Q: How does a nanobody grip a surface where acidic side chains crowd beside arginines, with only a small nonpolar patch nearby?

A: That is the problem posed by this site on a protein adenylyltransferase from Methanocorpusculum sp. Charged groups give up water reluctantly, so covering them usually means supplying polar partners. The structures and binding outcomes here all come from computation, not measurement.

Q: The target sequence is: MRDHVLSLLAEHIQEIRTRFGIDTLQLFGSVSRGEDTPLSDIDLLYTFQPGALSLEHVAGLEDYLEDLFERRVDLVSRKWINPYFRDTVLREAISV

The starting nanobody is: QVQLQESGGGLVQAGGSLRLSCAASGRTFTIYNAGWFRQAPGTEREFVAAILWKTGITYYADSVKGRFTISIDKAKNTVYLQMNSLKPEDTAVYYCAANIRPVGSPLKLYWGQGTQVTVSS

The predicted pose of the binder on its target:
């Protein structure tokens, strides 16, 4: 599951950056650890390009990715990671 | 409000077959994927099979490949699990699960109540 998710993200990363103002995107959570089922959420960390922050961009990206994967996508801002889990999340994160 | 309703469980002899059904009902919603999990006493719940709703791509646990078939009827919002060549180790409570987006609500994983499958030797 992980390699397929990363491959699709890499294929679409230029559109994601341009269309939704995304600077960086990283995979974390159960998919990054290889512990997922086909029904598991896909967890992604994101940052915005300067001046691109927008609720419409986040909502649009979520819809785009959920349609692409046919799975729930949980988008987390890298700036707002729960401090309790920050080290674990960043250690397992895989850059697209 | 969306609910998943399983049916088709029961007692069957080894080598037999059963077909499980799981129907989604409620107000307007979109199903993104669906699957089956099972849990035997004293074990953790394990993945059995899944299907992507739009594309129809299927996934199976190694233990059931070639014996079980997952399918859908989009018009009835129903997912099926055809279980052939059943073995005593297939004995478990089988749970339907699906990622569903109800109108006006987030996409979320829903679970059925479970249906017992018992395979006797």

With each chain numbered sequentially, how do they meet?

A: The binder's CDR1 and CDR2 gather around target Glu70, while CDR3 reaches Leu39, Asp63, Glu66 and Arg72. Framework residues Phe37 and Phe47 cover the target loop from Thr37 to Leu39.

Q: What happens with Y32R and G35S in CDR1?

A: Binder Tyr32 lies against target Glu66 and Glu70, and Gly35 grazes Leu39. The candidate ranks far lower, with no reliable binding arrangement predicted. Arginine may not replace the ring's packing despite its complementary charge, or serine may crowd position 35.

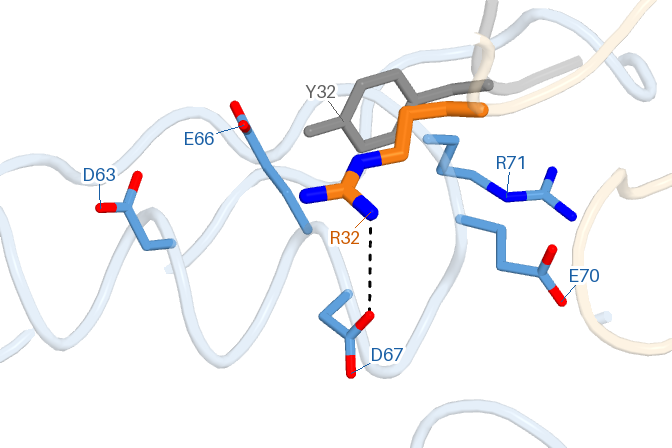
Y32R beside target Glu66, Asp67 and Glu70, with the old side chain gray, the new one orange and target residues blue. These views use one predicted model apiece and draw its polar contacts as dashes; some don't hold up in repeat predictions, and the text doesn't count them.

Q: What about T58I in CDR2 and P106K in CDR3?

A: Neither Thr58 nor Pro106 touches the target consistently. The pair ranks higher and becomes the current lead. Ile58 makes no lasting contact either, but Lys106 forms a salt bridge with target Glu62. That charge pairing is a plausible cause, though neither substitution is tested alone.

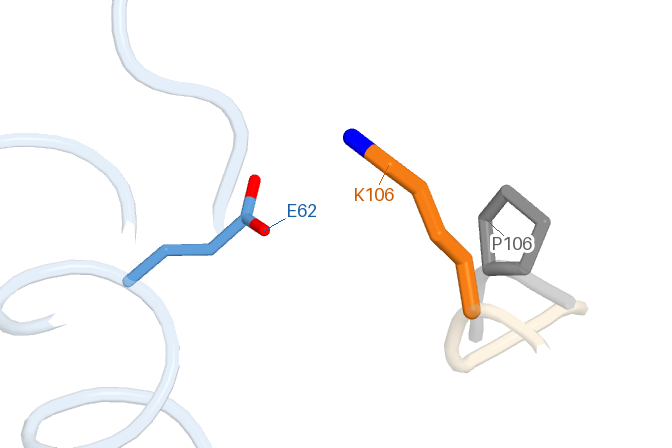
P106K with target Glu62.

Q: And L52Y with N99Q?

A: Leu52 in CDR2 rests on target Glu70, and Asn99 in CDR3 hydrogen-bonds to the Leu39 backbone. This candidate ranks higher, so both substitutions carry forward. Tyr52 packs against Pro38, Glu70 and Arg71 and hydrogen-bonds to the Pro38 backbone. Gln99 keeps the Leu39 bond, adds bonds to Asp41 and the Arg72 backbone, and leans on Arg71 and Arg72. Either side chain may help by linking the two target loops.

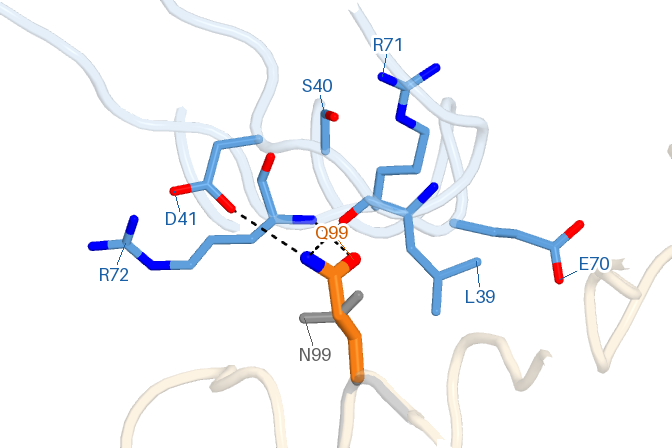
N99Q among target Leu39, Asp41, Arg71 and Arg72.

Q: How do Y52R and Y59R fare in CDR2?

A: Tyr52 spans target Pro38, Glu70 and Arg71, while Tyr59 covers Met1 and Pro38. The result ranks far below the current lead, and the prediction finds no dependable placement. Flexible, charged arginines are probably poor replacements for rings lying against proline.

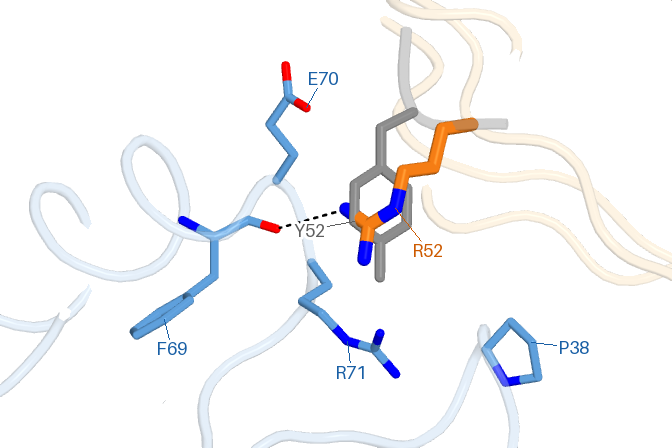
Y52R near target Pro38, Glu70 and Arg71.

Q: Suppose the substitutions are Y52L, R101Q and L109I?

A: Besides Tyr52 and its hold on Pro38, these involve CDR3, where Arg101 forms salt bridges with target Asp63 and Glu66 and Leu109 brushes Leu39. Together they rank far lower, leaving the binding arrangement uncertain. Leu52 already docks in the starting design, so suspicion falls partly on removing a positive charge from the acidic helix.

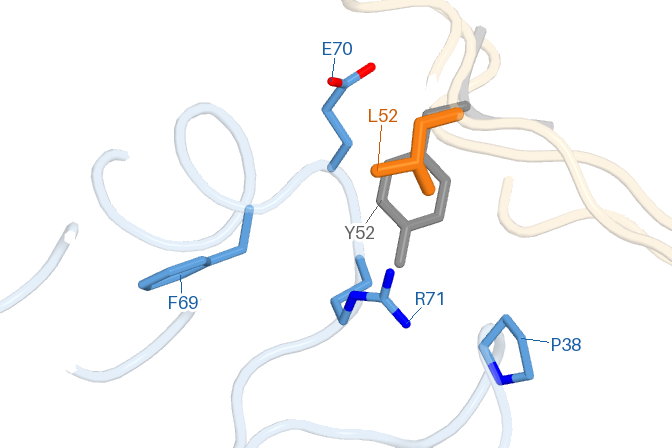
Y52L alongside target Pro38, Glu70 and Arg71.

Q: What does Y52R do when paired with Q99N?

A: Tyr52 and Gln99 each touch both target loops, around Pro38 and Arg71. Replacing them gives a candidate that ranks far lower. Arg52 packs only against Glu70, and Asn99 retains just the Leu39 backbone bond. Binder Trp53 and Thr55 also lose their hydrogen bonds to Glu70, suggesting that CDR2 has shifted.

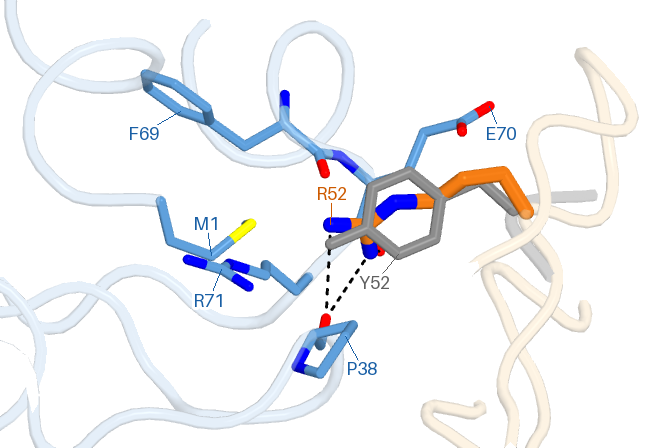
Y52R with target Met1, Pro38, Glu70 and Arg71.

Q: Where do N33W, K54H and Y59E land?

A: Asn33 in CDR1 touches target Leu39 and bonds to the Glu70 backbone, the Lys54 backbone bonds to Glu70, and Tyr59 covers Met1 and Pro38. They rank far lower, and no trustworthy complex emerges. Tryptophan may be too bulky at 33, and glutamate seems ill suited to covering proline, but the effects cannot be separated.

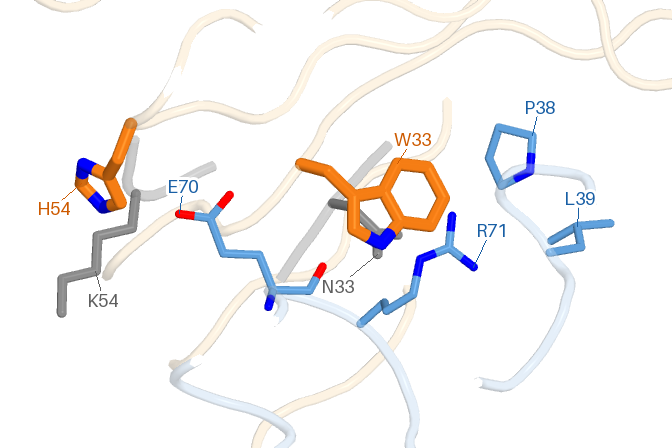
N33W and K54H near target Leu39 and Glu70.

Q: How about N33S, T55S and Q99N?

A: Asn33 contacts target Leu39 and Glu70, Thr55 in CDR2 packs against and hydrogen-bonds to Glu70, and Gln99 reaches Leu39, Asp41, Arg71 and Arg72. The trio ranks higher and is the new current lead. Both serines keep the Glu70 hydrogen bonds, while Asn99 holds the Leu39 backbone and touches Arg71. Binder Tyr52 now hydrogen-bonds to Arg71, and Ala50 trades Pro38 for Leu39. Smaller side chains may let the loops settle better, and the extra bonds of Gln99 appear dispensable in this setting.

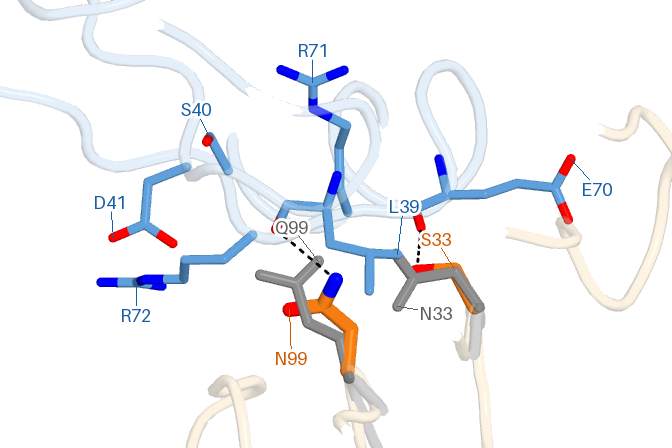
Q99N and N33S with target Leu39, Asp41, Glu70, Arg71 and Arg72.

Q: What comes of S33N with Y52R?

A: Ser33 bonds to the target's Glu70 backbone, and Tyr52 to Arg71 and the Pro38 backbone. This pairing ranks far lower. Asn33 keeps its bond, but Arg52 loses Pro38 and brings positive charge close to Arg71, which binder Asn99 and Leu107 no longer pack against. Repulsion is a likely contributor.

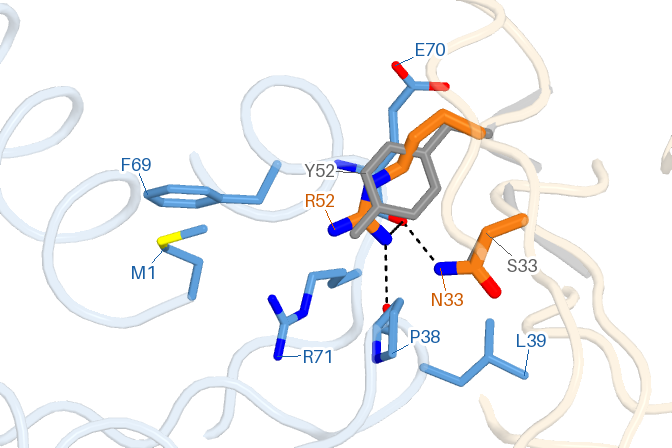
Y52R and S33N near target Pro38, Glu70 and Arg71.

Q: And S55I, Y59R and L107N together?

A: Ser55 hydrogen-bonds to target Glu70, Tyr59 covers Met1 and Pro38, and Leu107 in CDR3 nestles against Glu66, Arg71 and Arg72. The combination ranks far below the current lead. Ile55 hardly reaches Glu70, Arg59 keeps only Pro38, and Asn107 only Arg72. Losing a hydroxyl beside the carboxylate probably hurts, as may the thinner packing.

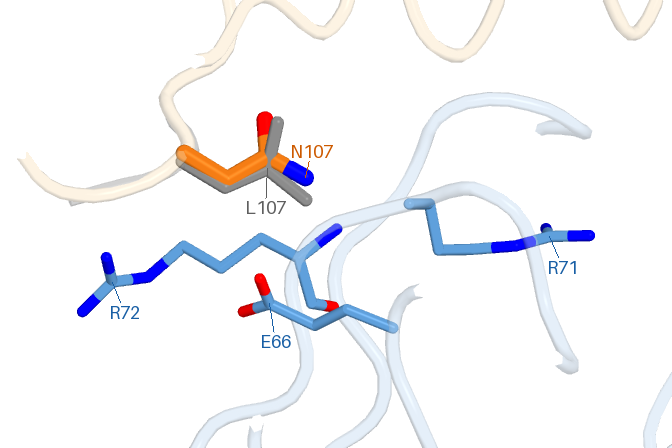
L107N beside target Glu66, Arg71 and Arg72.

Q: What is the effect of Y52F, S55H and L109Y?

A: Tyr52 bonds to target Pro38 and Arg71, Ser55 bonds to Glu70, and Leu109 just brushes Leu39. The candidate ranks far lower. All three rings find packing, Phe52 on Pro38, Glu70 and Arg71, His55 on Glu70 and Tyr109 on Leu39. However, the hydrogen bonds from positions 52 and 55 vanish, as does the one from Asn99 to Leu39. Packing apparently cannot make up for them.

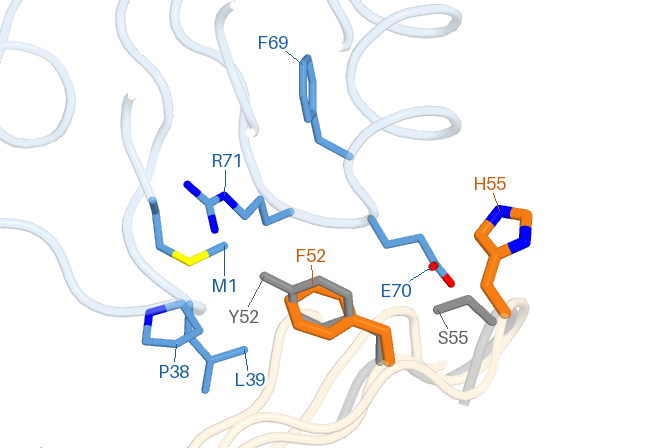
Y52F and S55H with target Pro38, Glu70 and Arg71.

Q: How does S33T with Y59I compare?

A: Ser33 bonds to the target's Glu70 backbone, and Tyr59 lies over Met1 and Pro38. These substitutions rank far lower. Thr33 keeps the bond and adds packing against Leu39, while Ile59 loses Met1. The bonds from Tyr52 to Arg71 and Trp53 to Glu70 also disappear, so the added methyl or the missing ring may unsettle CDR2.

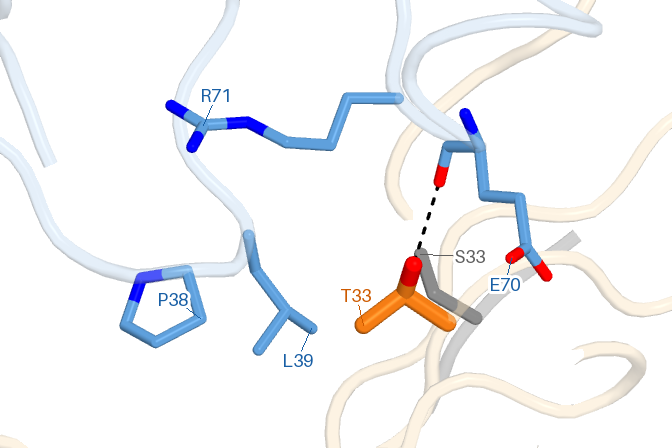
S33T near target Leu39 and Glu70.

Q: What about Y32L and Y59V?

A: Tyr32 rests on target Glu66 and Glu70, and Tyr59 on Met1 and Pro38. Exchanging both ranks lower. Leu32 keeps only Glu70 and Val59 only Pro38, while framework Phe47 loses Thr37. The smaller side chains seem unable to span what the rings cover.

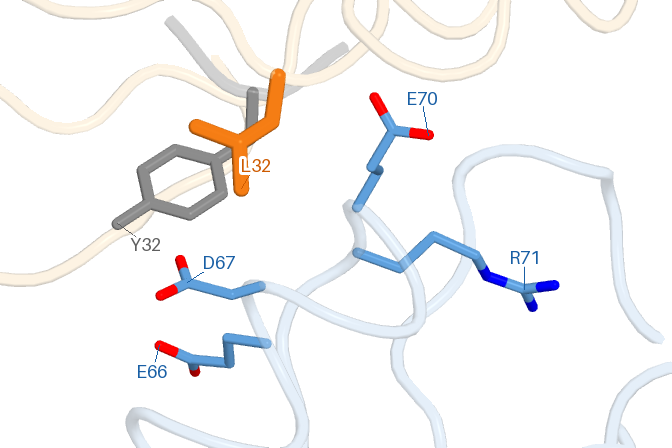
Y32L beside target Glu66, Asp67 and Glu70.

Q: And Y52F with K54N?

A: Tyr52 hydrogen-bonds to target Pro38 and Arg71, and Lys54 holds Glu70 through its own backbone. The current lead stays, as this candidate ranks lower. Asn54 preserves the backbone bond, and Phe52 packs against Pro38, Glu70 and Arg71 without hydrogen-bonding. The missing hydroxyl is the clearest explanation, though losing lysine's charge near an acidic surface could contribute.

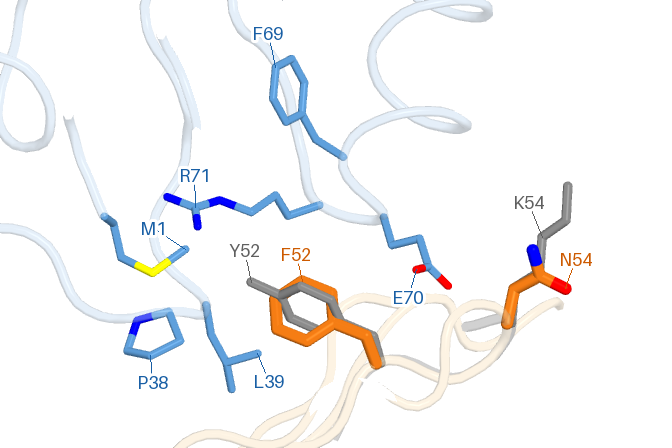
Y52F and K54N with target Pro38, Glu70 and Arg71.

Q: What follows from A34E and A50L?

A: Ala34 in CDR1 skims target Leu39, and Ala50 in CDR2 sits against it. The pair ranks far lower, without a credible docked arrangement. Leucine may overfill a tight space, and glutamate may disturb the nanobody's fold, but there are no contacts to confirm either idea.

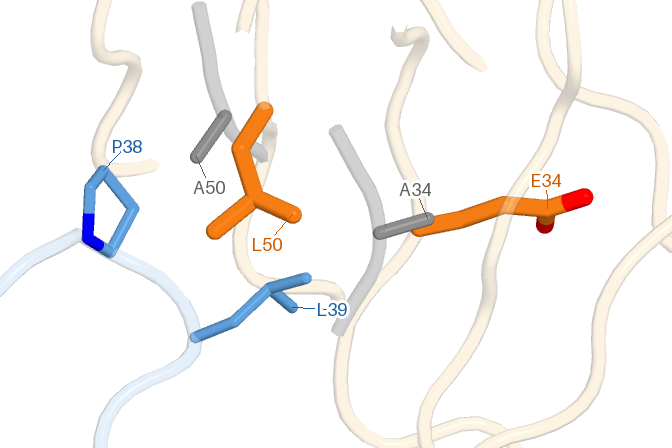
A50L and A34E near target Pro38 and Leu39.

Q: How do Y32G, S33L and Y59I turn out?

A: Tyr32 packs against target Glu66 and Glu70, Ser33 bonds to the Glu70 backbone, and Tyr59 covers Met1 and Pro38. The set ranks far lower. Gly32 scarcely touches Glu70, and Ile59 loses Met1. Leu33 packs against Leu39 and Glu70, with a backbone bond to the latter, and Lys54 gains a salt bridge with Asp67. Yet Phe47, Ala50 and Tyr52 all lose contacts with the Thr37 to Leu39 loop, suggesting that the binder has tilted away from it.

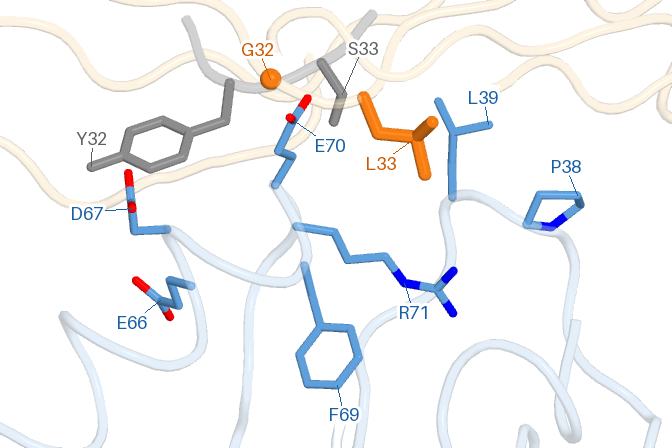
S33L and Y32G among target Leu39, Glu66 and Glu70.

Q: What if the substitutions are Y52K and K54R?

A: Tyr52 links target Pro38, Glu70 and Arg71, and the Lys54 backbone bonds to Glu70. This version ranks far lower. Lys52 bonds to the Phe69 backbone and Arg54 adds a bond to the Asp67 backbone, but position 52 loses Pro38 and again places positive charge beside Arg71. As with arginine there, repulsion and lost ring packing probably outweigh the gains.

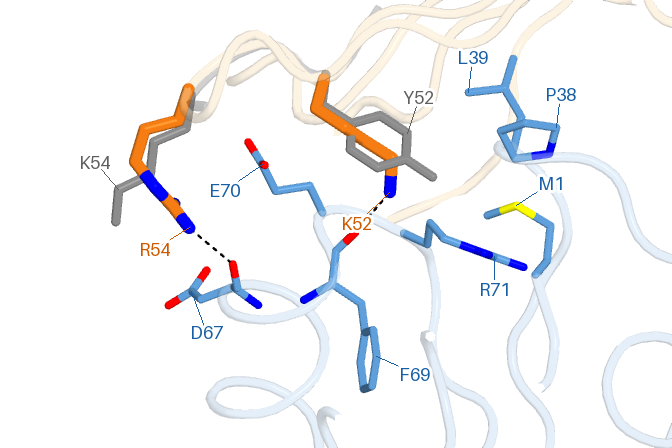
Y52K and K54R with target Asp67, Phe69, Glu70 and Arg71.

Q: And N99S with L107F?

A: Asn99 bonds to the target's Leu39 backbone and touches Arg71, while Leu107 lies against Glu66, Arg71 and Arg72. The candidate ranks far lower. Phe107 keeps the same partners, but Ser99 only grazes Leu39, and Tyr52 loses its bond to Arg71. Serine is probably too short to replace the amide, although the bulkier ring could also interfere.

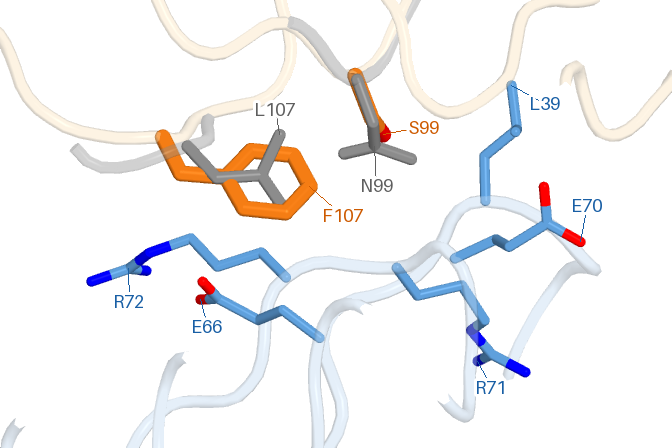
L107F and N99S near target Leu39, Glu66, Arg71 and Arg72.

Q: Which design comes out best overall?

A: It carries N33S, L52Y, T55S, T58I and P106K, with position 99 back at asparagine. It ranks far higher than the start, and its interface is predicted with confidence. Its sequence is: QVQLQESGGGLVQAGGSLRLSCAASGRTFTIYSAGWFRQAPGTEREFVAAIYWKSGIIYYADSVKGRFTISIDKAKNTVYLQMNSLKPEDTAVYYCAANIRPVGSKLKLYWGQGTQVTVSS

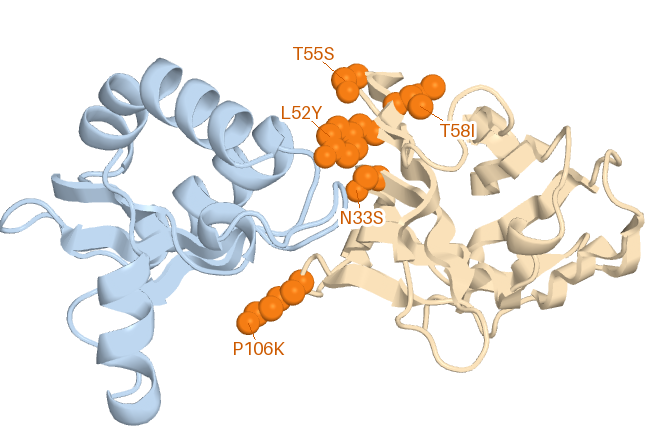
The final complex, with the target pale blue, the binder pale orange and side chains that differ from the start as orange spheres.

Q: What does this target want from a binder?

A: The predictions favor surrounding target Glu70 with hydrogen bonds, from binder Ser33, Ser55 and the backbone of Trp53 and Lys54. They favor tyrosine at 52, whose ring and hydroxyl link Pro38, Glu70 and Arg71, and an amide at 99 to reach the Leu39 backbone.

Around that center, the preferred design keeps Tyr32 over Glu66 and Glu70, Tyr59 over Met1 and Pro38, and Phe37, Phe47 and a small Ala50 against the Thr37 to Leu39 loop. Leu107 packs against Glu66, Arg71 and Arg72, and Arg101 pairs with Asp63 and Glu66. Lys106 is less certain, since it ends up near the like-charged Arg72 without its Glu62 salt bridge.

Because the substitutions come in groups, individual preferences remain inferences. Still, the predictions argue against positive charge at 52, bulk at 33, 50 or 55, replacing the rings at 32 and 59, and trading the central hydrogen bonds for packing alone.